Scientist: The target is a bacterial four helix bundle protein.

Target sequence: MPESVENLRIWQEGMQLAKDIYRASSSWPKEEVYGLTTQVRRAVVSIPANLAEGVGRGTAAELSRYSRIALGSAYELGTLLRLARDFGYLAHANFEELNVRVSSLAKQISAFISYQEGRK

Starting minibinder: SDLEDEALIFAHTARLVDALEDKIAPYPGDPDAYRAVIEQIDTESVKNRVEAYRNFLDFMGDALSDDERDYYRTVLAILEDVYEERRAQ

A model of the two together, with the target as the first chain:
Amino acid sequence: MPESVENLRIWQEGMQLAKDIYRASSSWPKEEVYGLTTQVRRAVVSIPANLAEGVGRGTAAELSRYSRIALGSAYELGTLLRLARDFGYLAHANFEELNVRVSSLAKQISAFISYQEGRK
Amino acid sequence: SDLEDEALIFAHTARLVDALEDKIAPYPGDPDAYRAVIEQIDTESVKNRVEAYRNFLDFMGDALSDDERDYYRTVLAILEDVYEERRAQ
Repeated sequence: MPESVENLRIWQEGMQLAKDIYRASSSWPKEEVYGLTTQVRRAVVSIPANLAEGVGRGTAAELSRYSRIALGSAYELGTLLRLARDFGYLAHANFEELNVRVSSLAKQISAFISYQEGRK
Repeated sequence: SDLEDEALIFAHTARLVDALEDKIAPYPGDPDAYRAVIEQIDTESVKNRVEAYRNFLDFMGDALSDDERDYYRTVLAILEDVYEERRAQ
């Protein structure tokens, strides 16, 4: 059985990542407001939002299902951040910091899913 | 718990903000255009959006630029005006 603290940690990291990505993307070109900026912000918000939904549904099966959606959003976010770097919106050092955090979070969500699915 | 309640409020807020922006895009800076769209939404949905935008600004406000904060405050003011007018009826 996963610890309640572990669920709180991946959710808390997702929430802080969302704030940091909103701050980082606030200076991106206005032409991206309905493009890359919106897609990046939607992807990062979806991570903690889906984790919270899974917890709120109250079963291991639902928790695993929503955690898989959160994991997919983490992978999408990683790709979108690479695009932002390649377009010059995100400095290399800032990209590396965010990419490490996104990769770490995805790994933790994946481990959480595996643990939940092993409980059957 | 307070943490789980905050998480559910944030998730709901973010989805509502995205849905509203899709309906009003592109935003031309015309408050009358925003109000016209909002007035076609039922009163309970308007109330929920008032709460969502308040919570969003409370959580995200320090991460937004001044222009972004002004944008969201303008949307919130319109929602509040529509909601108050409906309550007065």

Colleague: All structures and binding effects here are computed estimates, which only experiments could confirm.

Scientist: What does p.Asp18Phe/p.Met60Phe do to the binder?

Colleague: Asp18, in helix 1, grazes target Arg42, while Met60, in helix 3, lies against target Ala18, Lys19 and Tyr22. Predicted affinity increases greatly, making this design the incumbent. The pose shifts: Phe18 meets target Val45 and forms a backbone hydrogen bond with Arg42, and Phe60 keeps methionine's partners. The rings probably bury more nonpolar surface, though neither can be credited separately.

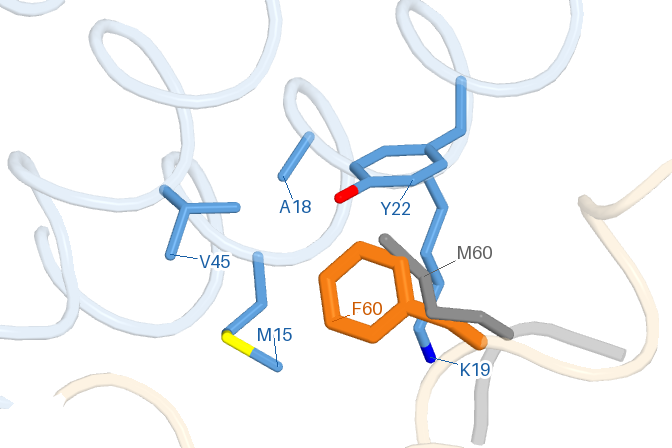
Binder p.Met60Phe beside target Ala18, Lys19 and Tyr22, with the old side chain gray, the new orange and target residues blue. Dashes in these pictures mark polar contacts in a single prediction; only those that persist from model to model count as bonds in the text.

Scientist: With both carried forward, what about p.Phe18Gln/p.Ala52Phe?

Colleague: Phe18 touches target Arg42 and Val45; binder Ala52, in helix 3, has no lasting target contact. This design ranks far worse and yields no reliable pose. Losing the ring on Val45 may matter, as may crowding at position 52.

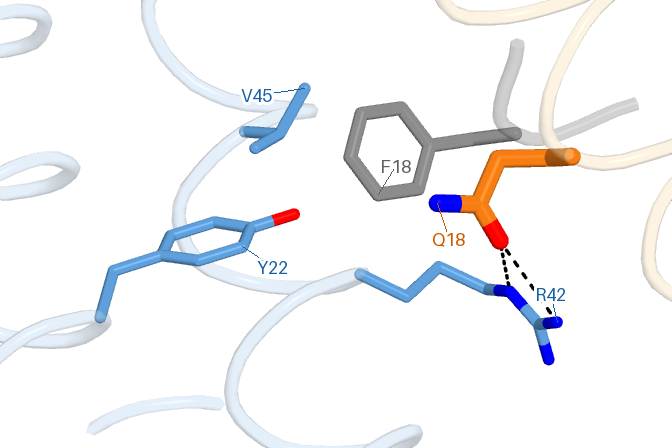
Binder p.Phe18Gln with target Tyr22, Arg42 and Val45.

Scientist: And p.Phe56Leu/p.Asp62Trp, in helix 3?

Colleague: Phe56 rests on target Tyr22, and Asp62 only brushes target Arg23. The result is expected to be a much weaker binder than the incumbent. Its placement is uncertain, so contacts cannot show whether the lost ring or the added tryptophan is responsible.

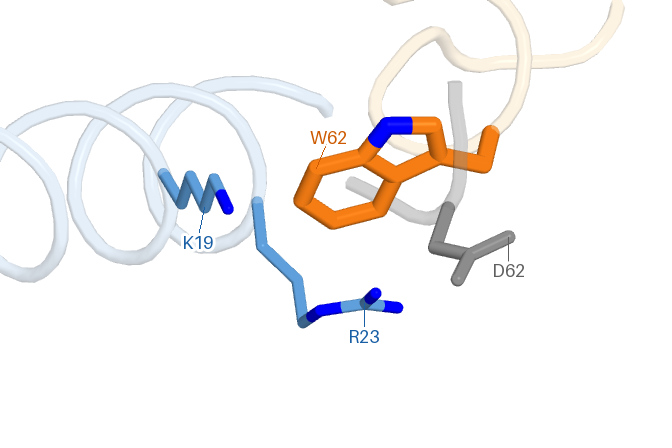
Binder p.Asp62Trp with target Lys19 and Arg23.

Scientist: How does p.Thr13Gly fare?

Colleague: Thr13, in helix 1, makes no persistent target contact. Predicted affinity decreases sharply. Glycine makes none either, but binder Leu3 and Glu6 lose target Trp11, and binder Glu4 loses target Val55, despite new helix 3 contacts with target Lys19. Glycine's flexibility plausibly destabilizes helix 1.

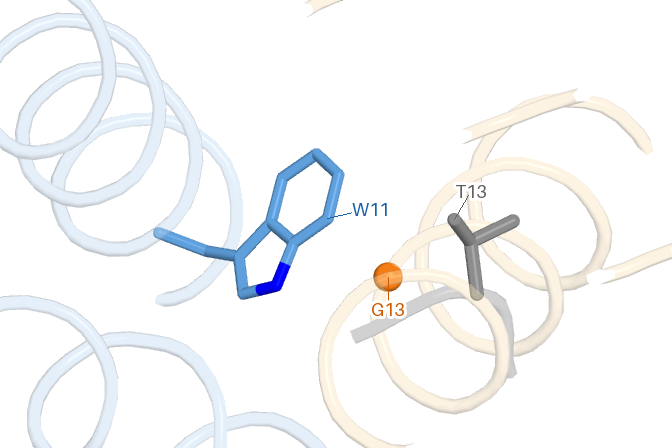
Binder p.Thr13Gly with target Trp11, the old binder laid onto the new pose.

Scientist: What happens with p.Phe59Asp?

Colleague: Phe59, in helix 3, sits against target Met15. The substitution is predicted to be highly damaging, and no dependable pose emerges. A short, charged side chain is probably a poor replacement for a ring covering nonpolar methionine.

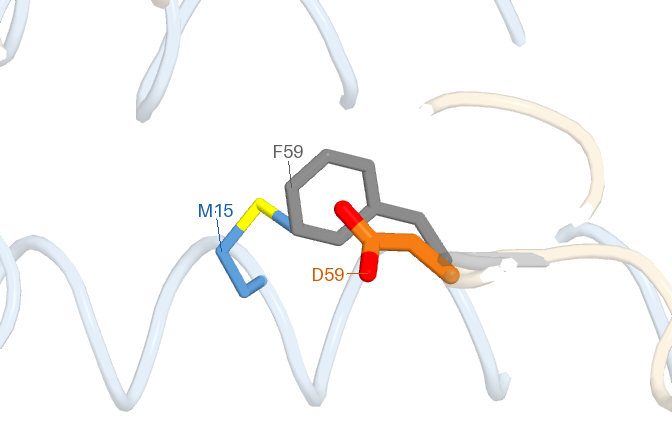
Binder p.Phe59Asp with target Met15.

Scientist: What about p.Phe60Ile/p.Glu68Phe?

Colleague: Phe60 covers target Ala18, Lys19 and Tyr22, and Glu68, in helix 4, forms a salt bridge with target Arg41. The pair comes out far behind in the prediction, without a trustworthy pose. Isoleucine may fill the patch poorly, and phenylalanine cannot form the salt bridge; either could be the cause.

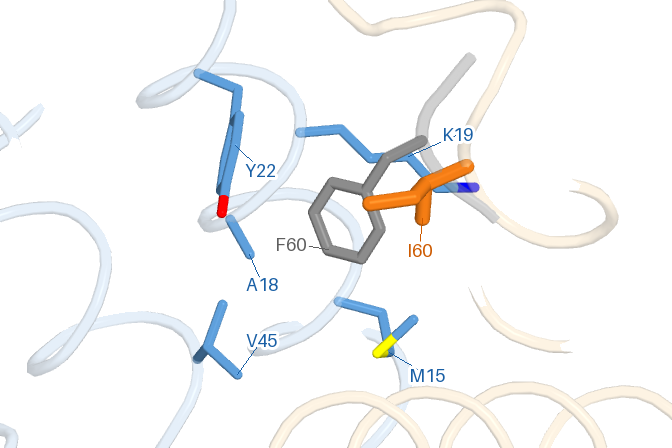
Binder p.Phe60Ile, laid onto the earlier design's pose, with target Ala18, Lys19 and Tyr22.

Scientist: And p.Ala7Ser/p.Phe18Glu, in helix 1?

Colleague: Ala7 lies against target Trp11, and Phe18 against target Arg42 and Val45. This design ranks far worse. Glu18 forms a salt bridge with Arg42, but the pose shifts, Ser7 merely skims target Glu6, and binder Leu3 loses target Leu8, Trp11 and Gln12. The charge pair apparently cannot compensate for making two nonpolar positions polar.

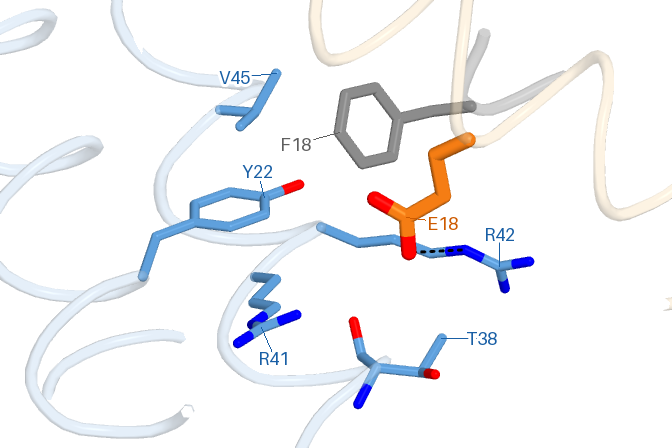
Binder p.Phe18Glu with target Tyr22, Arg41, Arg42 and Val45.

Scientist: What does p.Arg49Met do?

Colleague: Arg49, in helix 3, has no regular partner on the target. The design comes out ahead in the prediction and becomes the incumbent. Met49 has no partner either, although binder Glu4 now reaches target Leu8, and binder Ala25 reaches target Tyr34. The benefit seems indirect, and the contacts leave its cause unexplained.

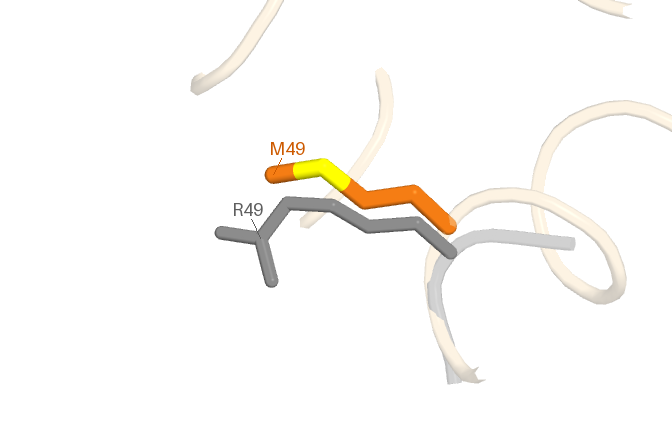
Binder p.Arg49Met, with no target residue close enough to draw.

Scientist: Keeping Met49, what about p.Ala7Tyr/p.Ala11Ile?

Colleague: These helix 1 alanines touch target Trp11 and Ala49, respectively. Predicted affinity decreases. Tyr7 keeps Trp11 and adds target Ala52 and Val55, and Ile11 meets target Ala52, but binder Leu3 and Glu4 lose contacts. The larger side chains may prop the start of the helix away from the target.

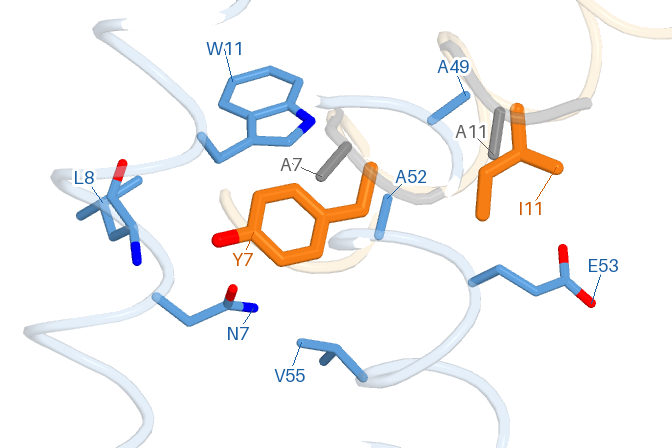
Binder p.Ala7Tyr/p.Ala11Ile with target Trp11, Ala49, Ala52 and Val55.

Scientist: How about p.Phe18Tyr?

Colleague: In the incumbent, Phe18 leans on target Arg42 and Val45. The substitution is predicted to be tolerated, with no clear gain, so phenylalanine stays. Tyrosine retains both contacts and adds a hydrogen bond to target Tyr22, suggesting that the shared ring matters more than the hydroxyl.

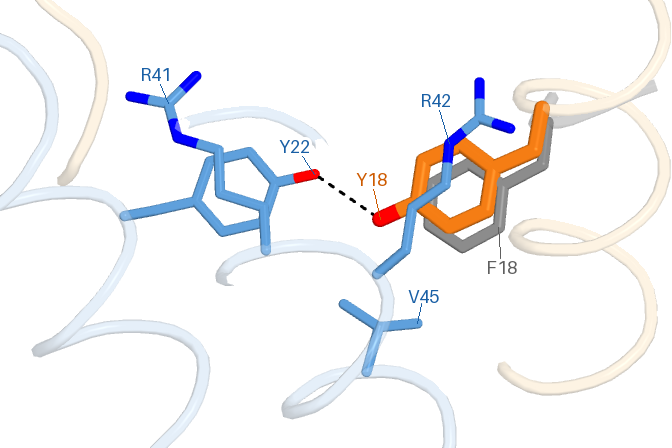
Binder p.Phe18Tyr with target Tyr22, Arg42 and Val45.

Scientist: What comes of p.Leu8Phe/p.Asp22His, in helix 1?

Colleague: Binder Leu8 just reaches target Ala52 and Gly56, while Asp22 forms a salt bridge with target Arg42. This is expected to be a weaker binder. Phe8 settles against target Val55 and Gly56, but His22 holds no stable contact. The lost charge pair may outweigh the added packing.

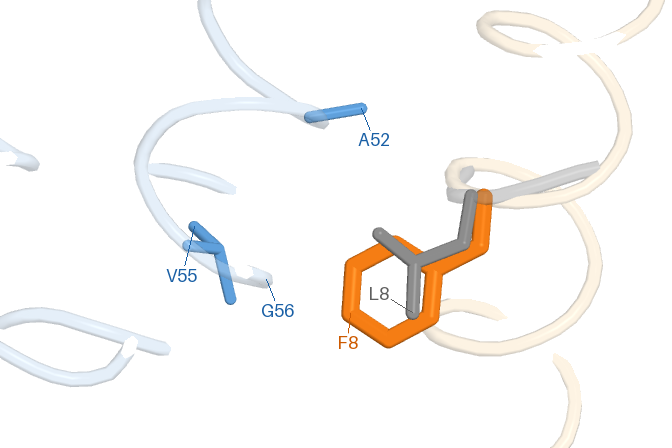
Binder p.Leu8Phe with target Ala52, Val55 and Gly56.

Scientist: And p.Leu3Phe/p.Glu68Asp?

Colleague: Leu3, early in helix 1, touches target Leu8, Trp11 and Gln12; Glu68 touches target Ser26 and pairs with Arg41. The design ranks about level, and the incumbent stands. Phe3 contacts target Asn7, Leu8 and Trp11, while Asp68 loses Ser26 but keeps the salt bridge. Both substitutions seem to preserve the essential chemistry.

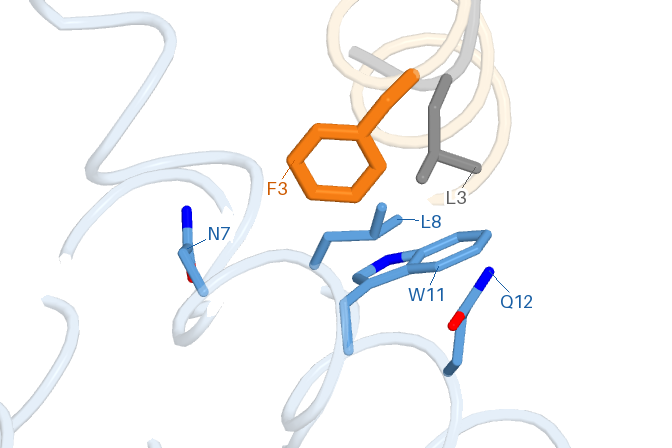
Binder p.Leu3Phe with target Asn7, Leu8, Trp11 and Gln12.

Scientist: What is the effect of p.Arg15Ala?

Colleague: Arg15, in helix 1, has only glancing contact with target Glu53. Predicted affinity decreases. Alanine makes no consistent contact, so even a loosely placed positive charge may help near that glutamate.

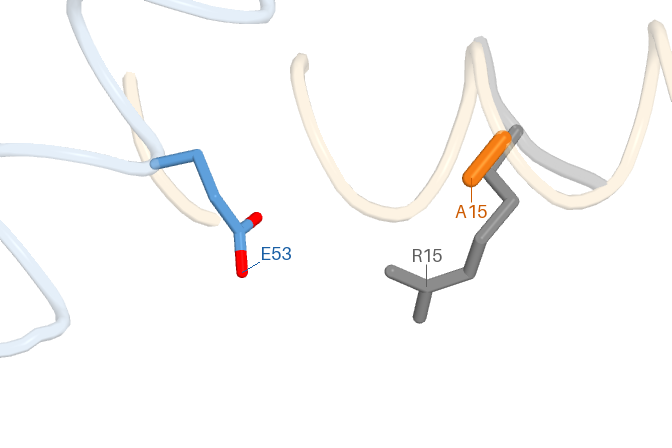
Binder p.Arg15Ala with target Glu53.

Scientist: What about p.Ala11Tyr?

Colleague: Ala11 sits against target Ala49. The design comes out behind in the prediction. Tyrosine keeps that contact and adds target Glu53, but is probably too bulky where the helices approach closely.

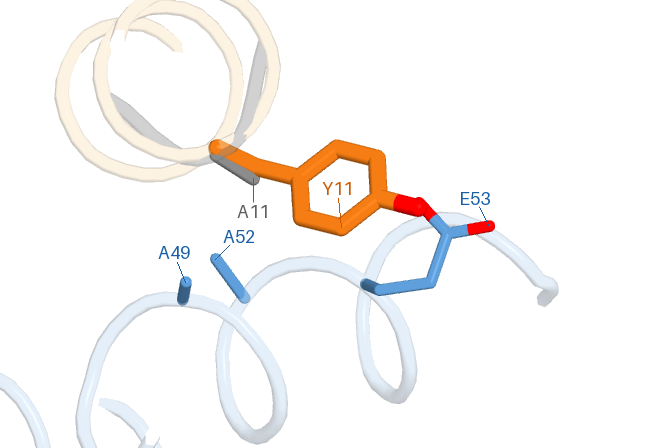
Binder p.Ala11Tyr with target Ala49, Ala52 and Glu53.

Scientist: And p.Ala11Asn/p.Glu68Tyr?

Colleague: Ala11 again starts on target Ala49, and Glu68 on target Ser26 and Arg41. Together these substitutions are predicted to be severely damaging. Asn11 adds a hydrogen bond to target Glu53, and Tyr68 lies against target Ser26, Val33 and Arg41 without a salt bridge. Crowding at position 11 and the lost charge could both contribute.

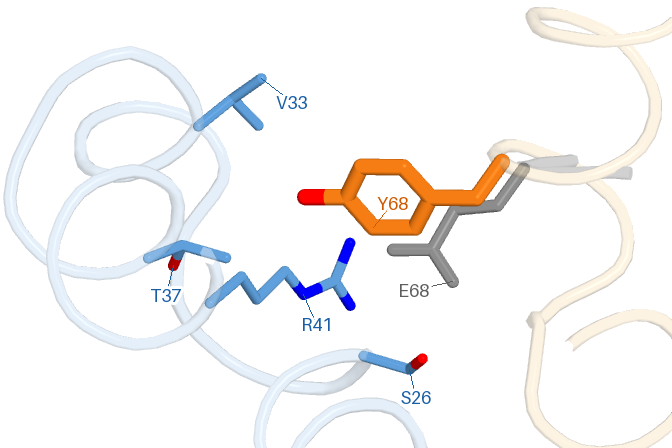
Binder p.Glu68Tyr with target Ser26, Val33 and Arg41.

Scientist: How does p.Glu4Gln/p.Tyr71Ser compare?

Colleague: Glu4, in helix 1, hydrogen bonds to target Ser4 and touches target Leu8; Tyr71, in helix 4, has no sustained target contact. Predicted affinity is essentially unchanged, and neither substitution is kept. Gln4 contacts target Leu8 and Val55, and Ser71 remains unengaged. The charge and hydrogen bond at position 4 appear dispensable.

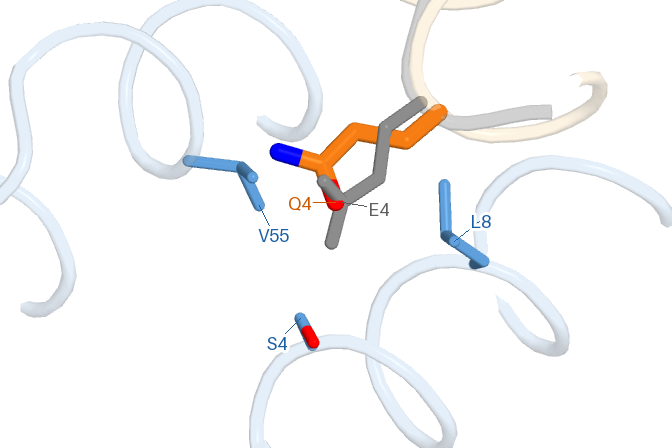
Binder p.Glu4Gln with target Ser4, Leu8 and Val55.

Scientist: What does p.Asp22Tyr do?

Colleague: Asp22 pairs with target Arg42. This design ranks far worse than the incumbent. Tyrosine hardly reaches the arginine, and neighboring binder Glu21 loses its own salt bridge to it. As the histidine design also suggests, this spot probably needs a negative charge.

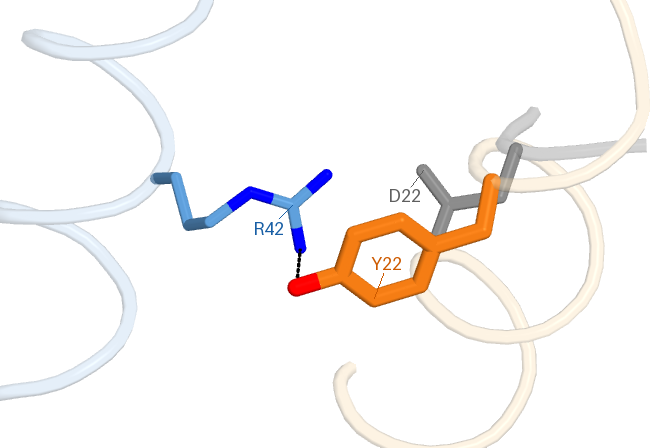
Binder p.Asp22Tyr with target Arg42.

Scientist: Which design is best overall?

Colleague: The one carrying p.Asp18Phe/p.Arg49Met/p.Met60Phe. It is expected to be a much stronger binder than the starting design, and its interface is predicted with confidence.

Its sequence: SDLEDEALIFAHTARLVFALEDKIAPYPGDPDAYRAVIEQIDTESVKNMVEAYRNFLDFFGDALSDDERDYYRTVLAILEDVYEERRAQ

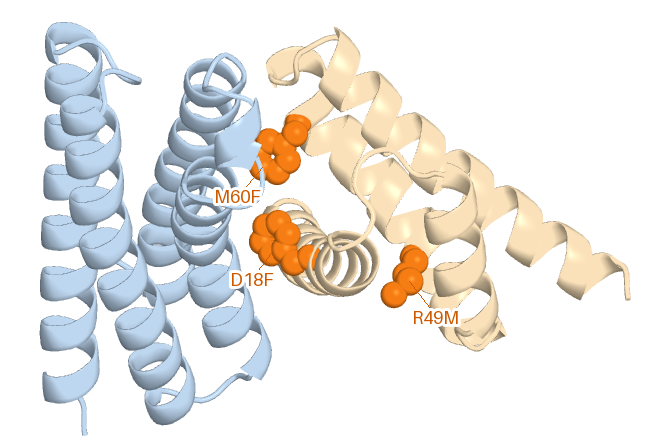
The whole final complex, with the target pale blue, the binder pale orange and side chains that differ from the start as orange spheres.

Scientist: So what does this target want from a binder?

Colleague: The predictions favor aromatic rings on its nonpolar surface: phenylalanine or tyrosine at binder position 18 against target Val45 and Arg42, Phe59 against target Met15, and probably Phe56 and Phe60 around target Tyr22, though those two change only alongside other substitutions. Binder Phe10 spans target Trp11, Met15, Val45, Pro48 and Ala49, but is never varied. Position 3 appears to accept leucine or phenylalanine beside target Trp11.

They also favor complementary charges: binder Asp22, accompanied by Glu21, facing target Arg42, either acid at position 68 facing target Arg41, and binder Arg15 near target Glu53. Alanine suits binder position 11 and probably position 7, while methionine is preferred to arginine at position 49, away from the interface.

The predictions argue against glycine at position 13, polar replacements for the interface rings, extra bulk at the close-fitting alanines, and trading salt bridges to the target's arginines for more packing.